The target was a FeoA family protein from an unclassified Hydrogenobaculum: MRLVEATQDKELKIKGYVVKGHNENPGWKRKLISMGIVPGVSVKILRKDDRNMILKVYNSRISICNCLADKVEVE

The starting binder was an antibody Fv: VH: EVQLVQSGAEVKKPGESLKISCRGSGYISEFDYSGWVRQMPGKGLEWMGIIYPNYGVARYSPSFQGQVTISADKSINTAYLQWSSLKASDTAMYYCARQSAELRYQPGVYSYWGQGTLVTVSS VL: DIQMTQSPSSLSASVGDRVTITCRASQSISNKLNWYQQKPGKTPKLLIYAASSLQSGVPSRFSGSGSGTDFTLTISSLQPEDFATYYCQQSFNPFSISFGQGTKVEIK

In silico complex, binder last:
């Protein structure tokens, strides 16, 4: 399941990233890693709208765009 | 199966620079990371920071932020710990550590440890 | 930052004793608590991860329990090779890891 499609207020576990085709740009993976969004970490969607979401990651709250959330797999 | 081999012991004077290394062999994945841990003589373990070599993402403990530089060269599977100006209080054993492949979903769990690099800083 | 407090700081025990070491986190860390063993002059060794999961190759006399803030490492029957210092370590935030101060287990 992609993070952008996940249920709000549910504890989720990061599974990995969705690799897009032939034109790989590592900048979005580096951004996700820099935010602490790595495989095995638990996250929770606190709020989302049609462009962005607020995640609880550990005890921190971060904002990411839905475009970036669409690159993250959760379970 | 993963082996971490650290550079040899160092004897330095205050104010000198130093870069120590930790070379891995065996399994490598895009989620591999290297942690650095200090142990001062007779003291416990202190986490210094972490690097994801494939992305150049480093993070530091607040106690070590600005005091050291953590870097990596992914082409030779090597992580580095570097001081620009050593102090006598930097005298310690320094370990690198990594996760195992079977624990890829357990970030921050260190399954493999280097043998340690003893750094002695004295005038 | 998450502070980890171990108790006791040291203990003396005899071979065959049941040994219990506790670790308290300054905030809830779920089950993200790991235990390491370090013998004098040696590198640390992972014993237990995720509070209660035994690392491959670790004897079954080692067990872990707890969640949230209070965690326990138990050695059911202490062996001569178990005299070491034990560290708890939280990995709740893998970018801000911390260790407990250690518990030294000595022969009585």

Binder residues carry the prefix H: for the heavy chain or L: for the light chain, and target residues carry none. Numbering is sequential along each chain. Every structure and every verdict on binding here was computed rather than measured.

The site included a helix bearing K29, R30, I33 and S34, the loop that followed with G36, V38 and P39, the strand residues Y17, G40 and V41, and another loop bearing Y58 and N59. At the start, CDR-H2 lay against the helix, CDR-H3 near P39 and G40, and CDR-L3 between I33 and Y58. In CDR-H1, H:E30 formed a salt bridge with K29, and H:F31 rested on Y17 and P39. Each round made one swap in the current lead, initially the starting design.

Round 1 made the swap H:Y55V in CDR-H2, where the tyrosine lay against K29, R30 and I33. The variant brought no predicted gain or loss in binding and was not kept. Valine touched N25, R30 and I33 and made a backbone hydrogen bond to R30, which may have offset the loss of the ring.

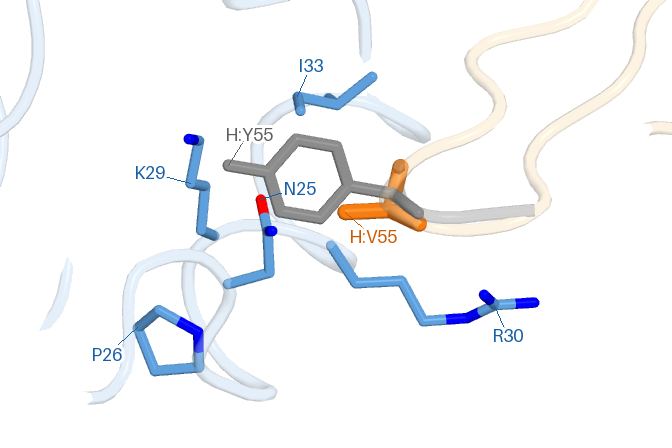
H:Y55V, with the old side chain in gray, the new one in orange, and target residues including N25, K29, R30 and I33 in blue. Dashes in these pictures mark polar contacts in a single prediction; only those that persist from model to model count as bonds in the text.

Round 2 tried H:Y105S in CDR-H3, replacing a ring that covered K15, P39 and G40. In this variant, predicted binding was weaker than in the current lead, so the tyrosine stayed. Serine only grazed K13 and G40, and was probably too small to span the same surface.

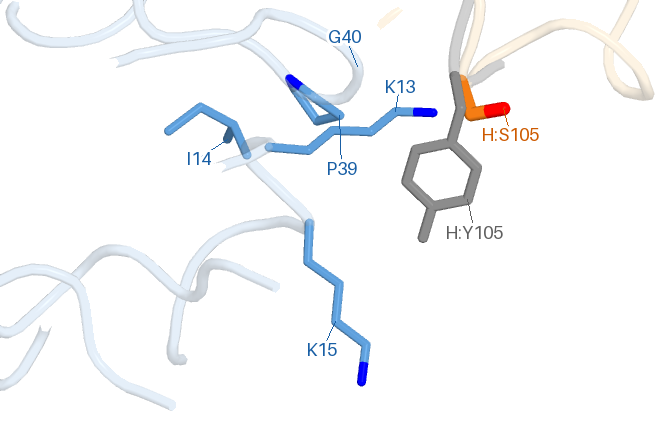
H:Y105S beside target K13, K15, P39 and G40.

Round 3 replaced the same ring with a long, positive side chain, H:Y105R. Binding was expected to decrease, and the swap was discarded. Arginine formed a salt bridge with E75 but came close to the positive K15. That repulsion and the lost packing likely outweighed the new ion pair.

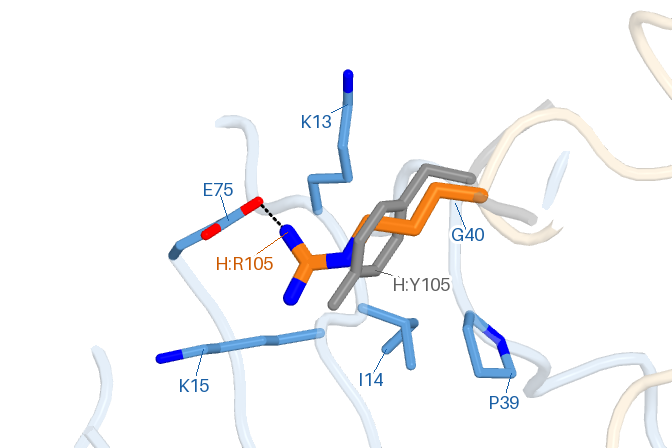
H:Y105R with target K15, P39, G40 and E75.

Round 4 made L:P94S in CDR-L3, where proline sat against V41 and Y58. The variant was dropped, being predicted to bind far worse. It could not be placed reliably on the target, so its contacts were unknown. Proline restricts the backbone, and serine may have loosened the loop as well as removing a nonpolar surface.

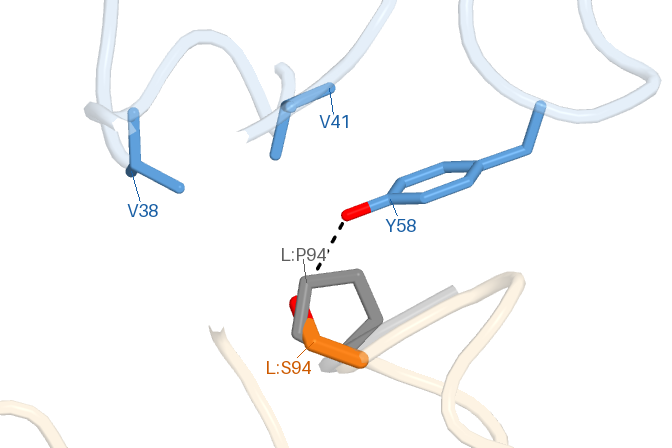
L:P94S with target V38, V41 and Y58.

Round 5 tried H:V57I, enlarging a CDR-H2 residue that touched I33. The modelled association was about as strong as in the current lead, which stood. Isoleucine reached R30 and S34 as well as I33, but the wider contact apparently added little.

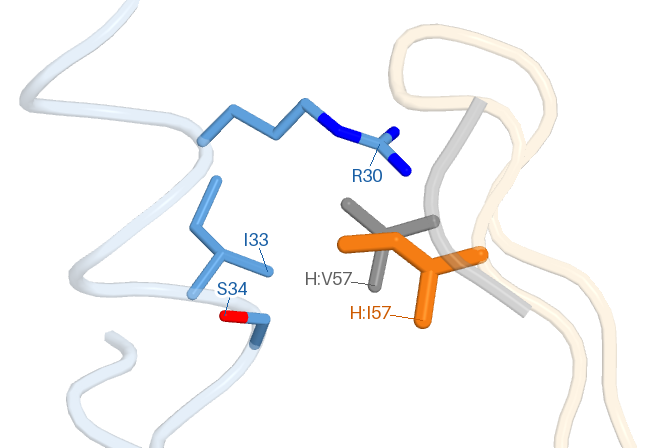
H:V57I next to target R30, I33 and S34.

Round 6 made L:F92V in CDR-L3, removing a ring that leaned on Y58. Binding was expected to stay about level, and the swap was not adopted. Valine scarcely reached Y58, and the hydrogen bond from L:Q27 to N59 disappeared, suggesting that neither contact was essential in this design.

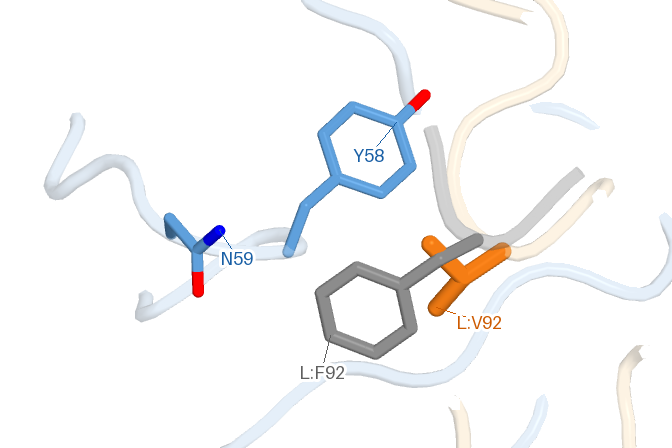
L:F92V beside target Y58 and N59.

Round 7 tried H:Y55E, placing an acid where tyrosine met K29, R30 and I33. This variant was a keeper, predicted to bind better, and it became the current lead. Glutamate formed a salt bridge with K29 and a backbone hydrogen bond to R30 while still resting against R30 and I33. Valine had made such a hydrogen bond without benefit, so the gain plausibly came from matching a negative charge to this basic stretch of helix.

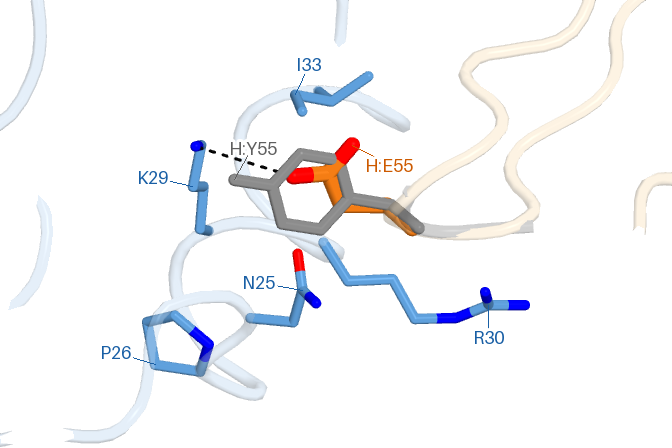
H:Y55E among target N25, K29, R30 and I33.

Round 8 made L:N93M in CDR-L3, where asparagine contacted Y58. The computed binding was weaker than in the current lead, and asparagine stayed. Methionine lost the Y58 contact and only brushed N59, so its longer, nonpolar side chain seemed to find little to settle against in this pose.

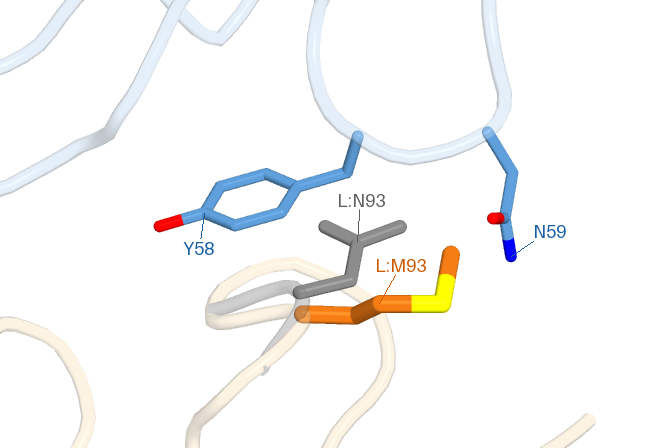
L:N93M near target Y58 and N59.

Round 9 tried H:Y52L in CDR-H2, whose tyrosine now touched both I33 and V38. Binding was expected to fall, and the swap was rejected. Leucine hardly reached I33, H:V57 and L:F95 lost their contacts with that residue, and the salt bridge from H:E55 to K29 broke. The ring may therefore have helped seat neighbouring loops against the helix.

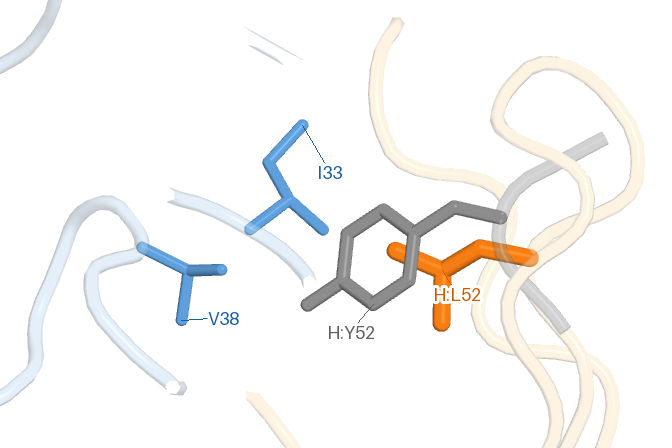
H:Y52L with target I33 and V38.

Round 10 made L:F92Y, adding a hydroxyl to the ring that lay against Y58. The prediction showed neither gain nor loss in binding, and phenylalanine remained. Tyrosine kept the Y58 contact. Together with the valine result, this suggested a tolerant position.

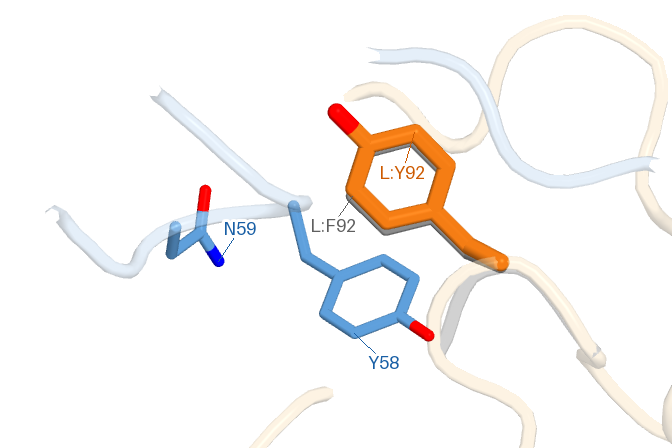
L:F92Y beside target Y58 and N59.

Round 11 tried H:Q99N, shortening by one methylene a CDR-H3 residue that had no persistent contact with the target. Predicted binding was stronger than in the current lead, and the swap was carried forward with H:E55. Asparagine made no persistent contact either, so the contacts did not explain the gain. An effect on the shape of the loop was one possibility.

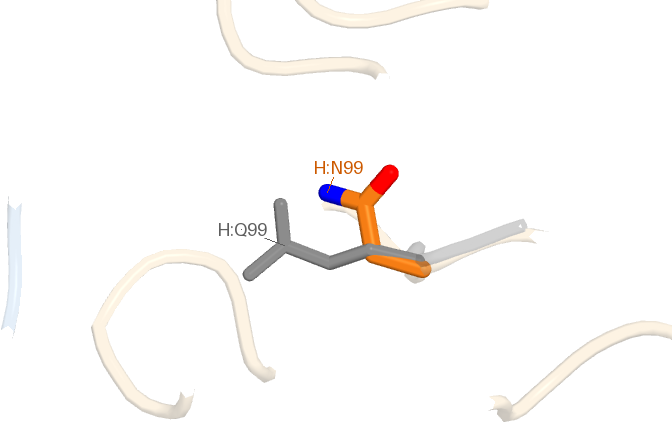
H:Q99N, with no target residue near enough to be drawn.

Round 12 applied H:Y105S to this new background, where the tyrosine covered K15, P39 and G40 and also hydrogen-bonded to the K15 backbone. Binding was expected to decrease, and the tyrosine was retained. Serine again only skimmed K13 and G40, and H:F31 lost its contact with P39. The large ring seemed to suit this patch in both backgrounds.

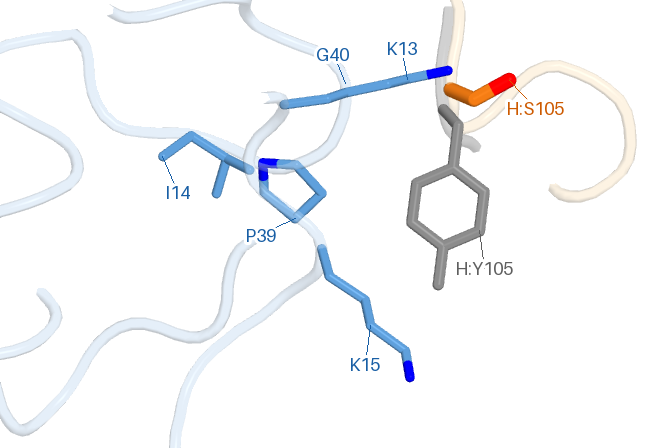
H:Y105S with target K13, K15, P39 and G40.

Round 13 applied L:N93M to the same background, where asparagine still touched Y58. The variant was predicted to bind better and was kept as the current lead. This time methionine lay against Y58, a reasonable partner for a flexible, sulfur-containing side chain. Contacts also shifted across the heavy chain: H:F31 reached I33, H:N54 made a backbone hydrogen bond to N25, and H:E55 touched N25. Meanwhile H:Y52 left I33, and H:E55 lost both its R30 packing and its K29 salt bridge. Only H:Q99N distinguished this variant from that of round 8, so the value of methionine appeared to depend on a residue in the other chain, perhaps through a change in how the Fv sat.

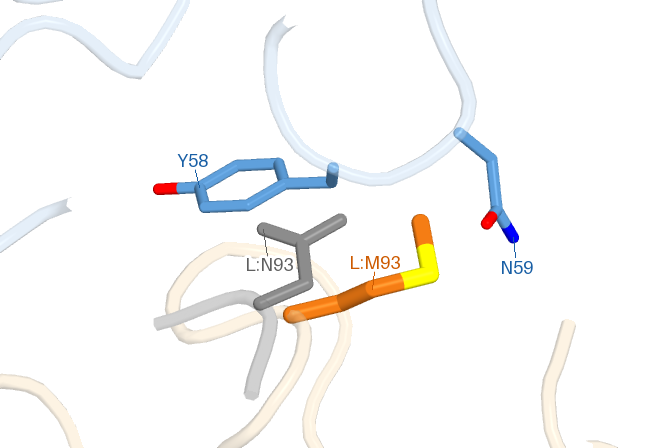
L:N93M alongside target Y58 and N59.

Round 14 made H:R104G in CDR-H3, removing a side chain with no lasting target contact. Predicted binding was far weaker than in the current lead, and arginine stayed. No dependable bound structure emerged, so contacts could not explain the loss. Glycine may have made the loop too flexible to present the adjacent H:Y105.

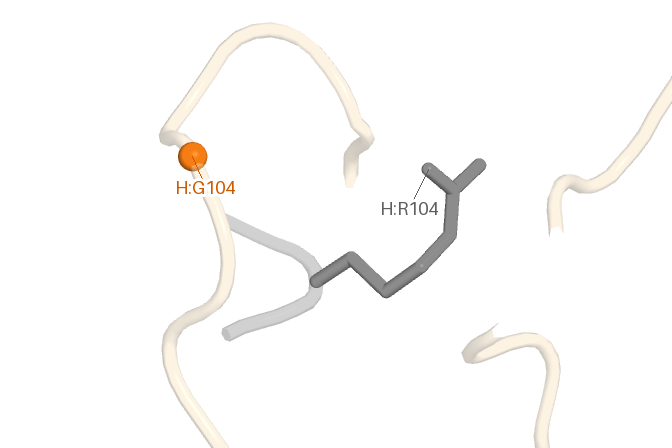
H:R104G laid onto the earlier design's pose, with no target residue near enough to be drawn.

Round 15 tried L:F95V in CDR-L3, where the ring now rested on S34 and G36. Binding was expected to fall sharply, and the swap was discarded. The variant's position on the target was uncertain. A broad ring can lie close to the backbone at a glycine such as G36, and the short, branched valine probably could not fill that space.

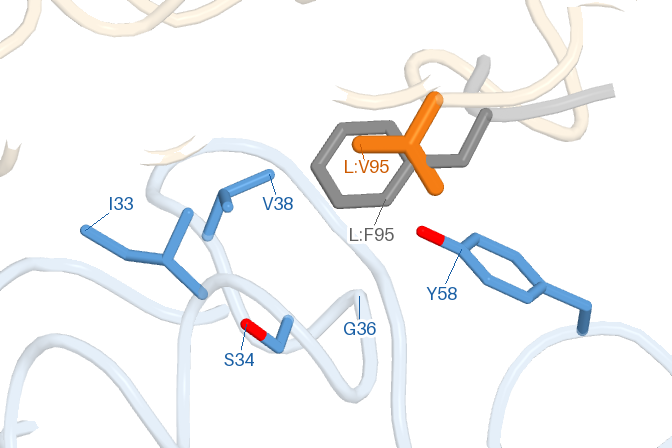
L:F95V among target I33, S34, G36, V38 and Y58.

Round 16 made L:P94L, replacing the proline that now contacted Y58. The variant was dropped, with far worse predicted binding. Leucine touched both V38 and Y58, but the heavy-chain shifts of round 13 were reversed: the N25 contacts and the H:F31 contact with I33 vanished, while H:Y52 returned to I33 and H:E55 to K29 and R30. Neither nonpolar packing nor the restored salt bridge compensated, which pointed to a role for proline in shaping the loop.

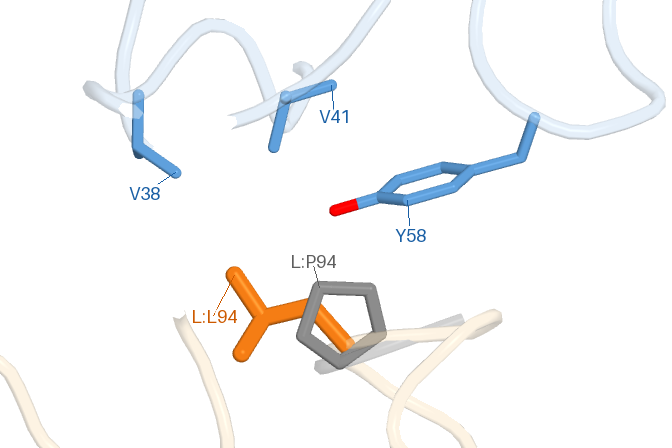
L:P94L with target V38, V41 and Y58.

Round 17 tried L:P94E, putting a charge in place of the same proline beside Y58. The modelled binding was far weaker than in the current lead, and proline stayed. No reliable pose was found. A carboxylate would likely suit this largely nonpolar patch poorly, but the simplest explanation shared by serine, leucine and glutamate was the loss of proline's backbone constraint.

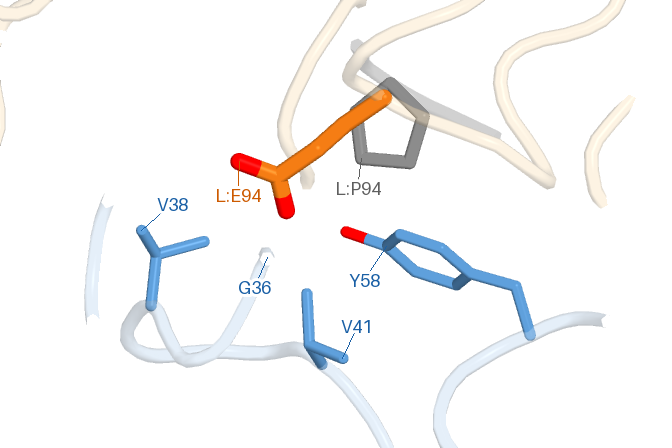
L:P94E laid onto the earlier design's pose, with target G36, V38, V41 and Y58.

The best design overall combined H:Y55E, H:Q99N and L:N93M. It was predicted to bind far better than the start, and its interface was modelled with confidence.

Its sequence was: VH: EVQLVQSGAEVKKPGESLKISCRGSGYISEFDYSGWVRQMPGKGLEWMGIIYPNEGVARYSPSFQGQVTISADKSINTAYLQWSSLKASDTAMYYCARNSAELRYQPGVYSYWGQGTLVTVSS VL: DIQMTQSPSSLSASVGDRVTITCRASQSISNKLNWYQQKPGKTPKLLIYAASSLQSGVPSRFSGSGSGTDFTLTISSLQPEDFATYYCQQSFMPFSISFGQGTKVEIK

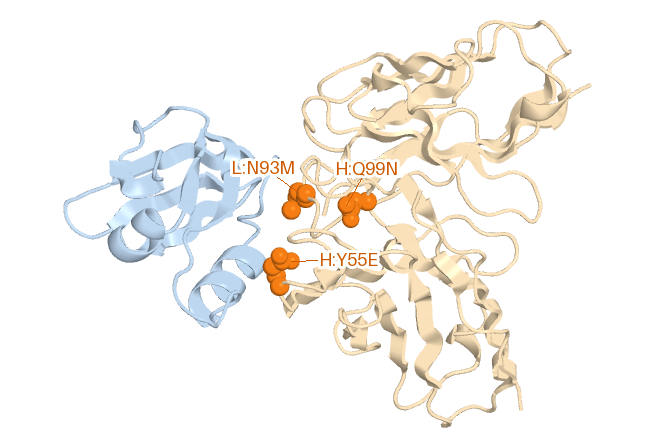
The whole final complex, with the target in pale blue, the binder in pale orange and the side chains that differ from the start as orange spheres.

Against this target, the predictions favored aromatic side chains along the stretch from I33 to G40. Tyrosine was preferred at H:105 over P39 and at H:52 beside V38, and phenylalanine at L:95 over S34 and G36. Next to Y58 they strongly favored proline at L:94, with methionine at L:93 helping only once H:N99 was present. At H:55, by the helix, they favored glutamate, although its salt bridge with K29 did not survive into the final model. H:F31, H:N54 and H:R59 also contributed contacts but were never varied. The same was true of H:E30, which ended near the like charge of E24.

The swaps tried at H:57 and L:92 made little predicted difference. The changes to avoid were smaller, nonaromatic side chains at H:52, H:105 and L:95, arginine at H:105 beside K15, and replacement of L:P94. The predictions also favored asparagine over glutamine at H:99 and arginine over glycine at H:104, neither in steady contact with the target, so the residues that likely shaped the loops deserved as much care as those at the interface.